# Designing a nanobody against an archaeal pyridoxamine 5'-phosphate oxidase family protein

Target, a pyridoxamine 5'-phosphate oxidase family protein from a Candidatus Bathyarchaeota archaeon: MPLPKHVQDLFNDFSAVKVLATKTGDLLHVIPVGSMCAPDVNTIALASVFMRETHENLVRARETGEKVSTLVVKASPREMLFLGYQVRCKVKGFETSGPIYENISEALRGMGLKVNGVWILEPLEVYDQSPGPNVGKRIA

Starting nanobody (VHH): QVQLVESGGGLVQAEGSLRLSCLVSGDYSSFYTMGWYRQAPGKQREFVARIAIFGVLTYADSVRGRFTISKDNSKKTLYLQMGSLQPEDTAVYYCRLYSLSDYWGQGTQVTVSS

Here is the predicted structure of the unmutated complex.
């Protein structure tokens, strides 16, 4: 399911906060992932730099078909802007080469970070989670 | 099927300023890194500035503090604001997109007179 263009743009906005939720057994594991981005409307990508538990959860989710959830939010209270989108994904793969990996790795190397690889997620369902009358509505 | 078209070059006096633009036509994703390169007569093409995802900026030492790279994703346009220009900045300036294929523009001439 392709991301709406404005959702893709928000994932690629470095001022937006990105969050990944995975399962560890019966527990929810939720972390911020600053490297999360959308190279195209069919792809959400994130770097594995300091991941341990999240990495194991993503490996398992890829093997089992378990969905994972992402959230991108941008809040600018001075401007009364509150945007949030939830994207449920399947885990597609882990890349250590190719243009998505190279672009993310080069950017993070400029910040002094070594990237172990890039997780590739496929969007399945997109929900508007912005405060307001449309909260919780599926938009893709 | 991306095309890059530079504009904004010209003749400017030393210590002057100039803003270059690079319009992207075709499939554009703000995910991919873009940059500026330049080539002076008789010299090899050299890196000037690069803007990557997450807002990561890189400048060649020779332009740091004088040039500013930026982009406007809604207009599919990359910019290079050049200040404190010197004759040594005279070159053809090229826009680059670091995608699956490397895309280059045709270049725009910048000439800085003393």
């Amino acid at each position: 399911m392709p991301l709406p263009k404005h959702v893709q743009d928000l994932f690629n906005d470095f001022s937006a906060v990105k969050v990944l939720a995975t399962k560890t057994g019966d527990l929810l594991h939720v972390i911020p992932v600053g490297s999360m981005c959308a190279p195209d409307v069919n792809t959400i990508a994130l770097a594995s730099v300091f991941m341990r538990e999240t990495h194991e959860n993503l490996v398992r989710a890829r093997e089992t078909g378990e969905k994972v959830s992402t959230l991108v939010v941008k809040a600018s209270p001075r401007e009364m802007l509150f945007l949030g989108y939830q994207v449920r994904c399947k885990v597609k793969g882990f890349e250590t080469s190719g243009p998505i990996y190279e672009n993310i790795s080069e950017a993070l190397r400029g910040m002094g970070l070594k990237v172990n690889g890039v997780w590739i997620l496929e969007p399945l369902e997109v929900y508007d989670q912005s405060p307001g009358p449309n909260v919780g509505k599926r938009i893709a | 099927q991306v095309q890059l078209v530079e504009s904004g070059g010209g003749l400017v006096q030393a210590e002057g300023s100039l803003r270059l633009s690079c319009l992207v036509s075709g499939d554009y994703s703000s995910f991919y890194t873009m940059g500026w390169y330049r080539q002076a007569p008789g010299k090899q093409r050299e890196f000037v500035a690069r803007i990557a995802i997450f807002g990561v900026l890189t400048y060649a030492d020779s332009v740091r503090g004088r040039f500013t790279i930026s982009k406007d994703n809604s207009k599919k346009t990359l910019y290079l604001q050049m200040g404190s220009l010197q004759p040594e900045d005279t070159a053809v300036y090229y826009c680059r997109l670091y995608s699956l294929s490397d895309y280059w523009g045709q270049g725009t001439q910048v000439t800085v007179s003393s």

The starting binder meets the target along a helical stretch from Pro99 to Met111 and at nearby loop residues Ser35, Cys37 and Pro39. Numbering runs sequentially along each chain and follows no antibody scheme.

All structures here are predicted, and the binding outcomes are computed from them rather than measured. Each trial changes the best design so far, called the template.

## 1. Ile53Tyr and Gly55Trp

Versus the template, the variant with Ile53Tyr and Gly55Trp is predicted to be a far weaker binder. In the template's CDR2, Ile53 rests against target Ile104, and Gly55 only grazes target Phe14. The variant has no reliable pose. Two added aromatic side chains may crowd the loop, but their effects cannot be separated. The template stays.

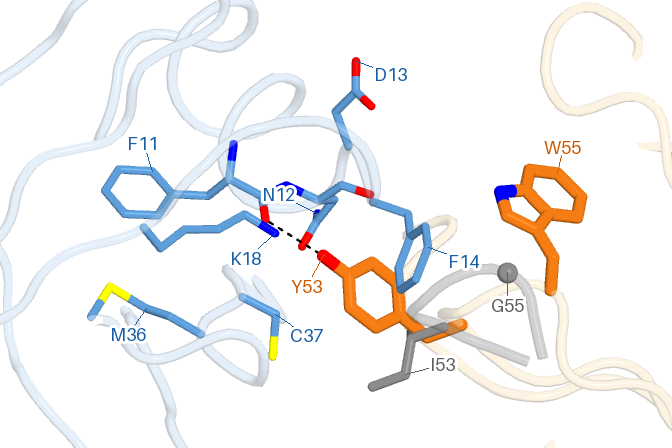
Ile53Tyr and Gly55Trp near target Asn12, Phe14 and Cys37, with old side chains gray, new ones orange and target residues blue. Throughout, dashed lines are the polar contacts of just the one model drawn; some don't hold up in repeat predictions, and the text doesn't count them.

## 2. Phe31Trp

The modelled interface after Phe31Trp is more stable. This CDR1 position lies against target Cys37, Pro39, Ile100, Asn103 and Ile104 both before and after, so the larger indole ring may simply fill this mostly nonpolar patch better.

CDR2 contacts also shift. Binder Ile53 gains target Asn103 and Ala107, Phe54 trades target Ala107 and Leu108 for Asn12, and Val56 loses target Met111. Trp31 joins the template.

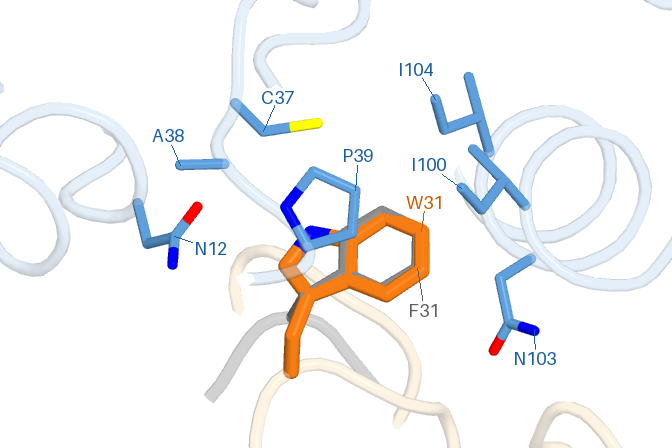
Phe31Trp among target Cys37, Pro39, Ile100, Asn103 and Ile104.

## 3. Arg50Tyr and Phe54Tyr

Under Arg50Tyr and Phe54Tyr, both in CDR2, the predicted affinity moves downward. Binder Arg50 forms a salt bridge with target Glu106, whereas Tyr50 offers a neutral hydrogen bond. Tyr54 keeps target Ser35 and Cys37, adds a hydrogen bond to the Ser35 backbone, and exchanges target Asn12 and Phe14 for Ile104, Ala107 and Leu108. Losing the charge pair is a plausible cost, though neither change is tested alone. Both are dropped.

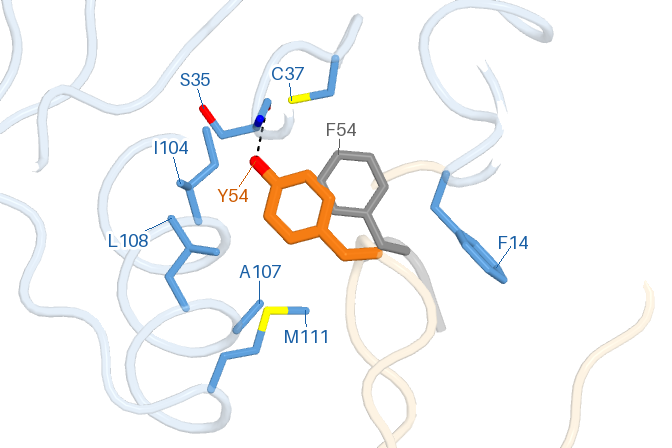
Phe54Tyr beside target Phe14, Ser35, Cys37, Ala107 and Leu108.

## 4. Thr33Asn

Against the template, the Thr33Asn variant is expected to bind much more weakly. Thr33 in CDR1 hydrogen-bonds to target Asn103 through both backbone and side chain. Asparagine can also form such bonds, yet the variant finds no dependable placement. The contacts do not explain why, and the template is unchanged.

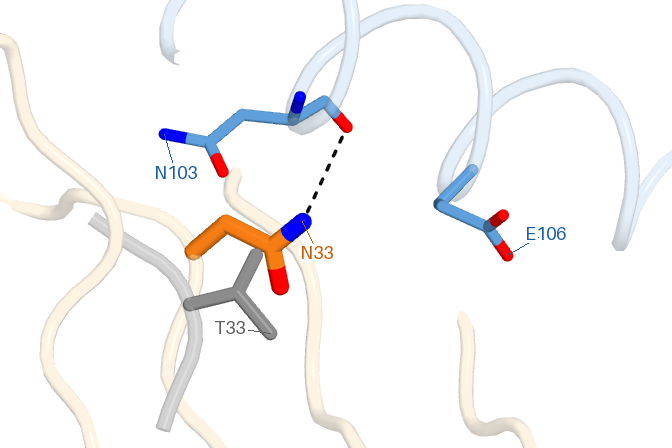
Thr33Asn near target Asn103 and Glu106.

## 5. Trp31Tyr and Ile53Thr

After Trp31Tyr and Ile53Thr, the interface is predicted to be far less stable. In the template, Trp31 covers the patch around target Pro39 and Ile100, while Ile53 touches target Asn103, Ile104 and Ala107. No convincing pose emerges for the variant. Both replacements are smaller and carry a hydroxyl, which may suit these largely nonpolar surfaces poorly. Neither is kept.

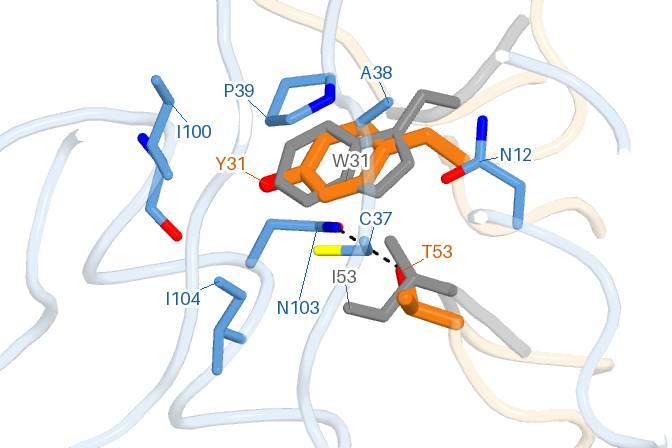
Trp31Tyr and Ile53Thr by target Cys37, Pro39, Ile100 and Ile104.

## 6. Trp31Phe and Ala52Ile

With Trp31Phe and Ala52Ile, the computed affinity falls sharply, and the binder has no trustworthy pose. This variant amounts to the starting design plus Ile52, and the starting design does dock with Phe31. That points to position 52 in CDR2, where alanine sits against target Ala107 and a branched side chain may not fit. The template stands.

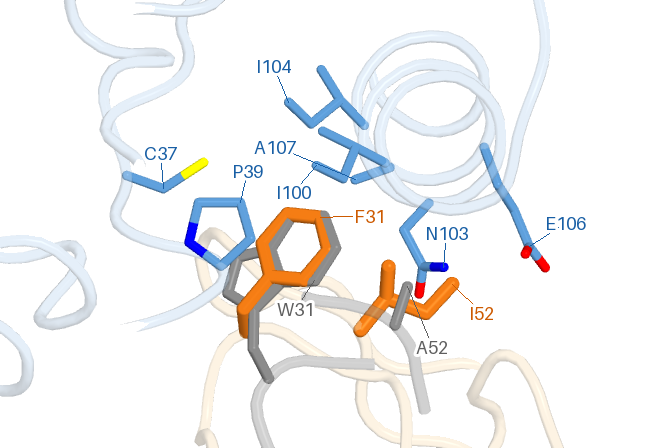
Trp31Phe and Ala52Ile near target Pro39, Ile100, Ile104 and Ala107.

## 7. Thr33Asn and Tyr98Ser

Compared with the template, the variant with Thr33Asn and Tyr98Ser is predicted to be the stronger binder. Asn33 hydrogen-bonds to both the backbone and side chain of target Asn103. In CDR3, Tyr98 reaches that residue through its backbone, whereas Ser98 uses its side chain.

Binder Ser30 gains hydrogen bonds to target Asp9 and Asn12, and Trp31 also reaches Asn12. Binder Ser29 loses its bond to the target Pro39 backbone, and Phe54 leaves target Asn12.

Since Asn33 alone fares badly in trial 4, removing the tyrosine ring may give it room. Ser98 is not tested alone, so both changes carry forward as a pair.

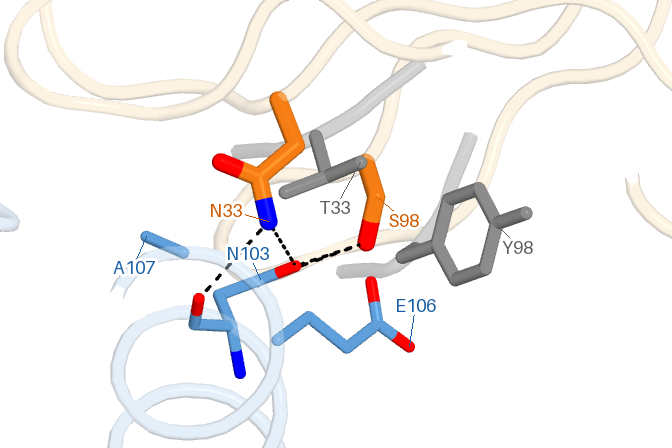
Thr33Asn and Tyr98Ser around target Asn103, Glu106 and Ala107.

## 8. Asn33Leu

The interface after Asn33Leu is much less stable in the model. Leucine resembles asparagine in size and still touches target Asn103, but its side chain cannot hydrogen-bond. Binder Ser30 also loses its bonds to target Asp9 and Asn12, and Val56 leaves target Gly110. New contacts, including a bond from the binder's Trp31 backbone to target Asn103, apparently do not compensate. Position 33 seems to need a suitably placed polar group, and Asn33 stays.

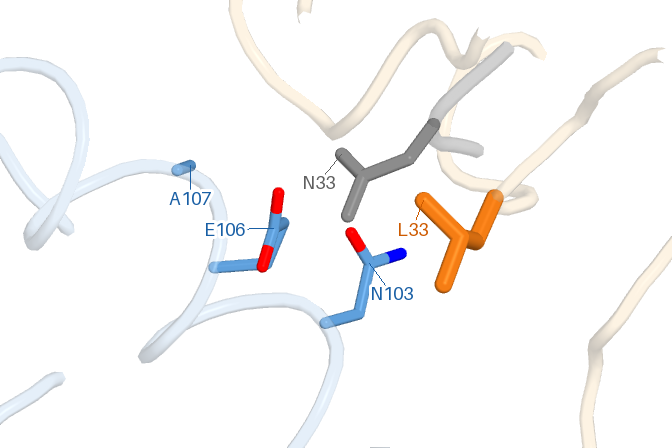
Asn33Leu beside target Asn103, Glu106 and Ala107.

## 9. Gly55Tyr and Ser99Arg

Under Gly55Tyr and Ser99Arg, the expected affinity drops steeply. In the template, Gly55 just brushes target Phe14, and the backbone of Ser99 in CDR3 hydrogen-bonds to target Asn103. The variant cannot be placed with confidence. As in trial 1, an aromatic ring at position 55 may be too bulky, but the long arginine could equally be responsible. Both are discarded.

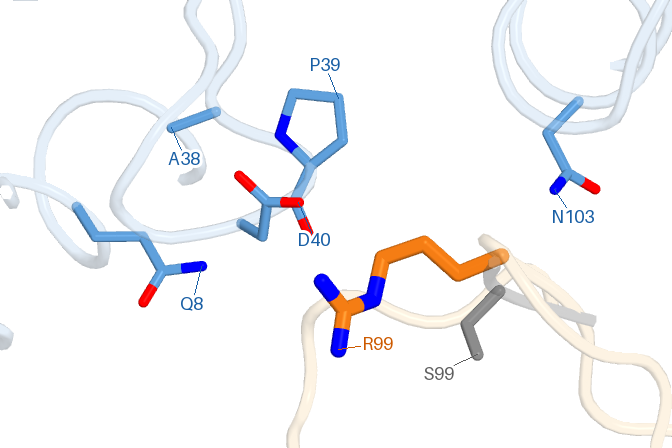
Ser99Arg, laid onto the template's pose, near target Pro39, Asp40 and Asn103.

## 10. Ser29Thr and Leu100Val

Versus the template, the Ser29Thr and Leu100Val variant is computed to be far weaker at binding. Ser29 in CDR1 lightly touches target Gln8 and Pro39, and Thr29 keeps only Gln8. In CDR3, Leu100 lies against target Asp40 and Ile100, while the shorter valine reaches only Ile100. The salt bridge from binder Arg96 to target Glu106 also disappears. These losses may account for the decline, and the template remains.

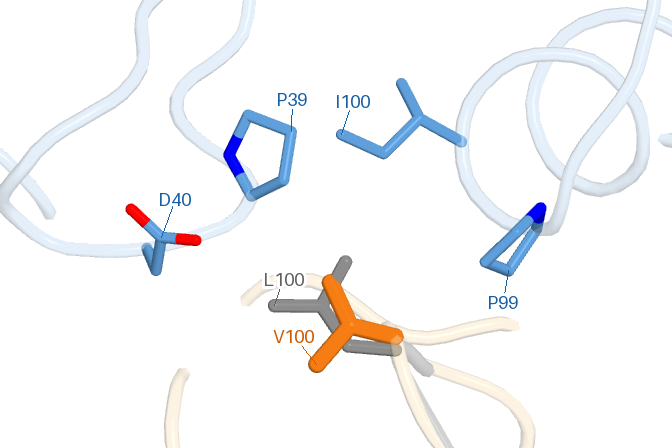
Leu100Val near target Pro39, Asp40, Pro99 and Ile100.

## 11. Trp31Phe and Ile53Leu

After Trp31Phe and Ile53Leu, the modelled interface is far less stable, with no credible pose. The template's Trp31 spans target Asn12, Cys37, Ala38, Pro39, Ile100 and Asn103, while Ile53 only skims target Asn103, Ile104 and Ala107. Shrinking the broader contact is the likelier cause, although this pair cannot establish it. Neither change is adopted.

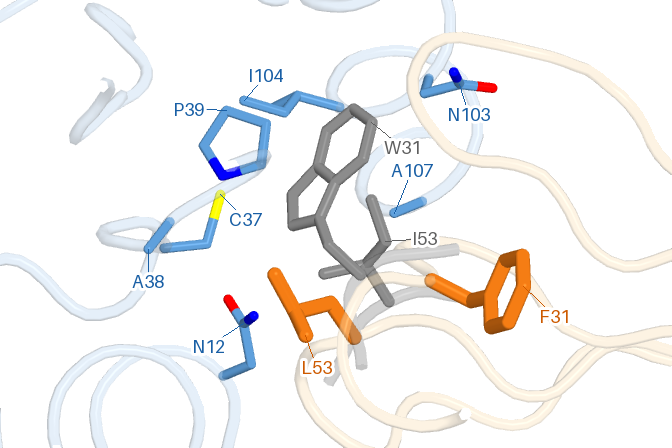
Trp31Phe and Ile53Leu among target Asn12, Cys37, Pro39, Asn103 and Ala107.

## 12. Trp31Ser and Leu100Tyr

With Trp31Ser and Leu100Tyr, the predicted affinity moves far downward, and the variant settles on no clear position. Serine probably leaves the patch beneath binder Trp31 bare, while tyrosine puts a larger ring where binder Leu100 meets target Asp40 and Ile100. Either could upset the fit, and the template is retained.

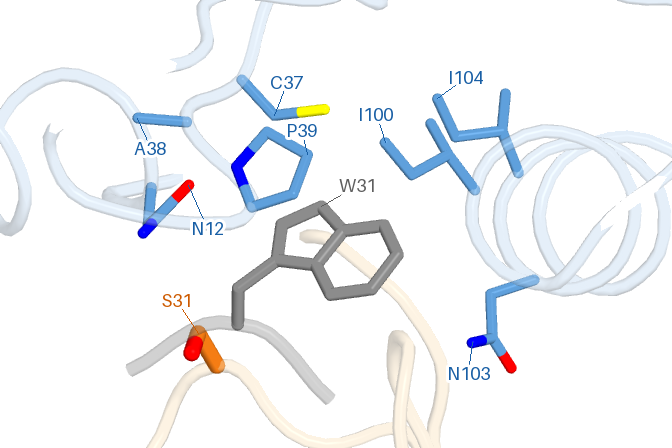
Trp31Ser, laid onto the template's pose, by target Cys37, Pro39, Ile100 and Asn103.

## 13. Thr58Glu

Relative to the template, the Thr58Glu variant is predicted to be a much weaker binder. Thr58 in CDR2 rests on target Gly110, and with glutamate there is no reliable pose. The longer side chain may fit poorly so close to the helix, but the contacts give no firm reason. The change is dropped.

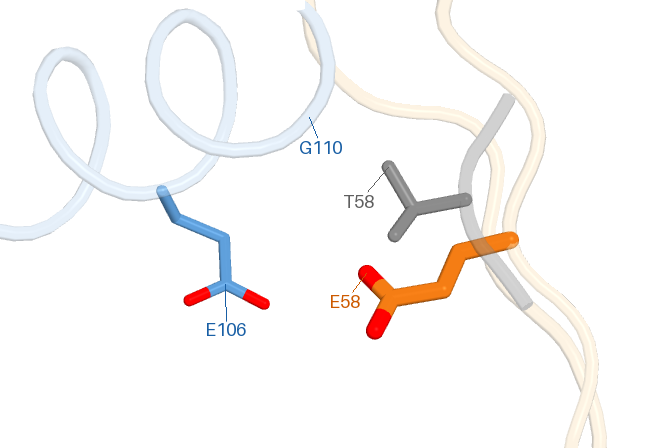
Thr58Glu near target Glu106 and Gly110.

## 14. Trp31Phe

The computed interface after Trp31Phe alone is far less stable. Phe31 holds no consistent target contact in place of tryptophan's broad coverage, and binder Ser30 loses its bonds to target Asp9 and Asn12. A new salt bridge from binder Asp27 to target Lys5 does not make up the difference.

Phenylalanine does contact this patch in the starting design, so the present template seems more dependent on the larger ring. This change could by itself explain trial 11. Trp31 stays.

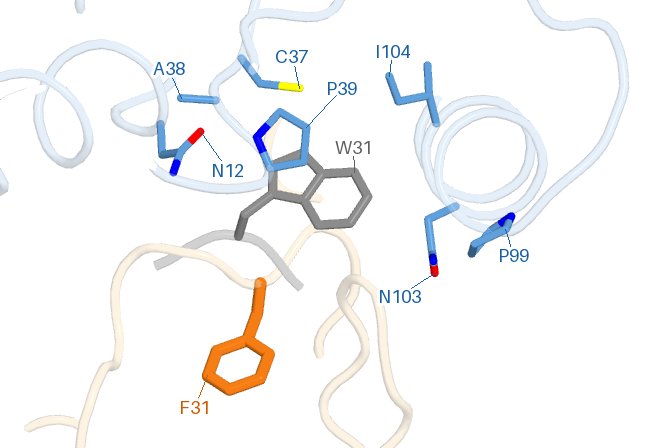
Trp31Phe among target Asn12, Cys37, Ala38, Pro39 and Asn103.

## 15. Ala52Pro and Thr58Asp

Under Ala52Pro and Thr58Asp, the predicted affinity moves upward. Pro52 keeps alanine's contact with target Ala107 and may stiffen CDR2. Asp58 keeps target Gly110 and adds packing and a salt bridge with target Arg109. Binder Arg50 gains a hydrogen bond to the target Glu106 backbone, although it also comes close to the like charge of Arg109.

Given the glutamate in trial 13, negative charge alone seems insufficient. Aspartate's shorter reach, the proline, or both may matter. The pair enters the template.

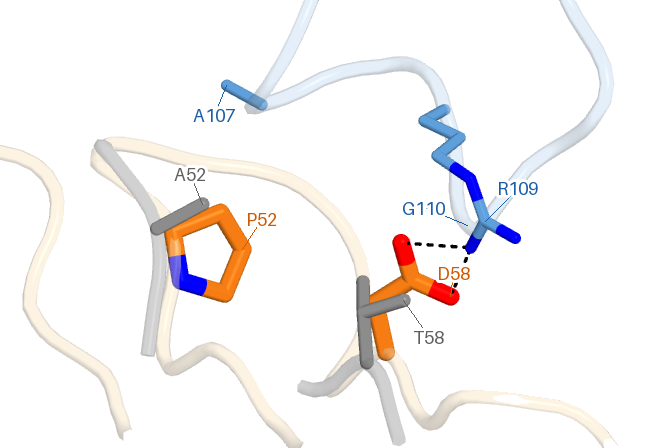
Ala52Pro and Thr58Asp against target Ala107, Arg109 and Gly110.

## The best design

The best design carries Phe31Trp, Thr33Asn, Ala52Pro, Thr58Asp and Tyr98Ser. It is predicted to bind far better than the starting design, and its interface is modelled with confidence.

Final sequence: QVQLVESGGGLVQAEGSLRLSCLVSGDYSSWYNMGWYRQAPGKQREFVARIPIFGVLDYADSVRGRFTISKDNSKKTLYLQMGSLQPEDTAVYYCRLSSLSDYWGQGTQVTVSS

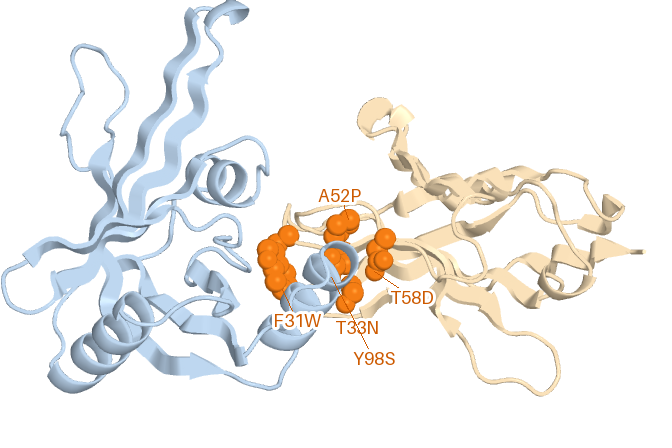
The whole final complex, with the target pale blue, the binder pale orange and side chains that differ from the start as orange spheres.

## What this target wants from a binder

The predictions favor tryptophan at binder position 31, covering the patch around target Cys37, Pro39 and Ile100. Binder Phe54 and Leu100 supply further nonpolar packing. Around target Asn103, they favor small hydrogen-bonding side chains, with binder Asn33 accompanied by Ser98 and supported by the Ser99 backbone. Binder Ser30 extends the polar contacts to target Asp9 and Asn12.

Along the helix, the favored design pairs binder Arg50 and Arg96 with target Glu106, and binder Asp58 with target Arg109. A compact residue at binder position 52 sits against target Ala107.

The predictions argue against a smaller ring at binder position 31, leucine at 33, Asn33 while Tyr98 remains, isoleucine at 52 and glutamate at 58. Aromatics at 55, loss of Arg50 and replacements for Ile53 or Leu100 also look unfavorable, though that evidence comes only from paired changes.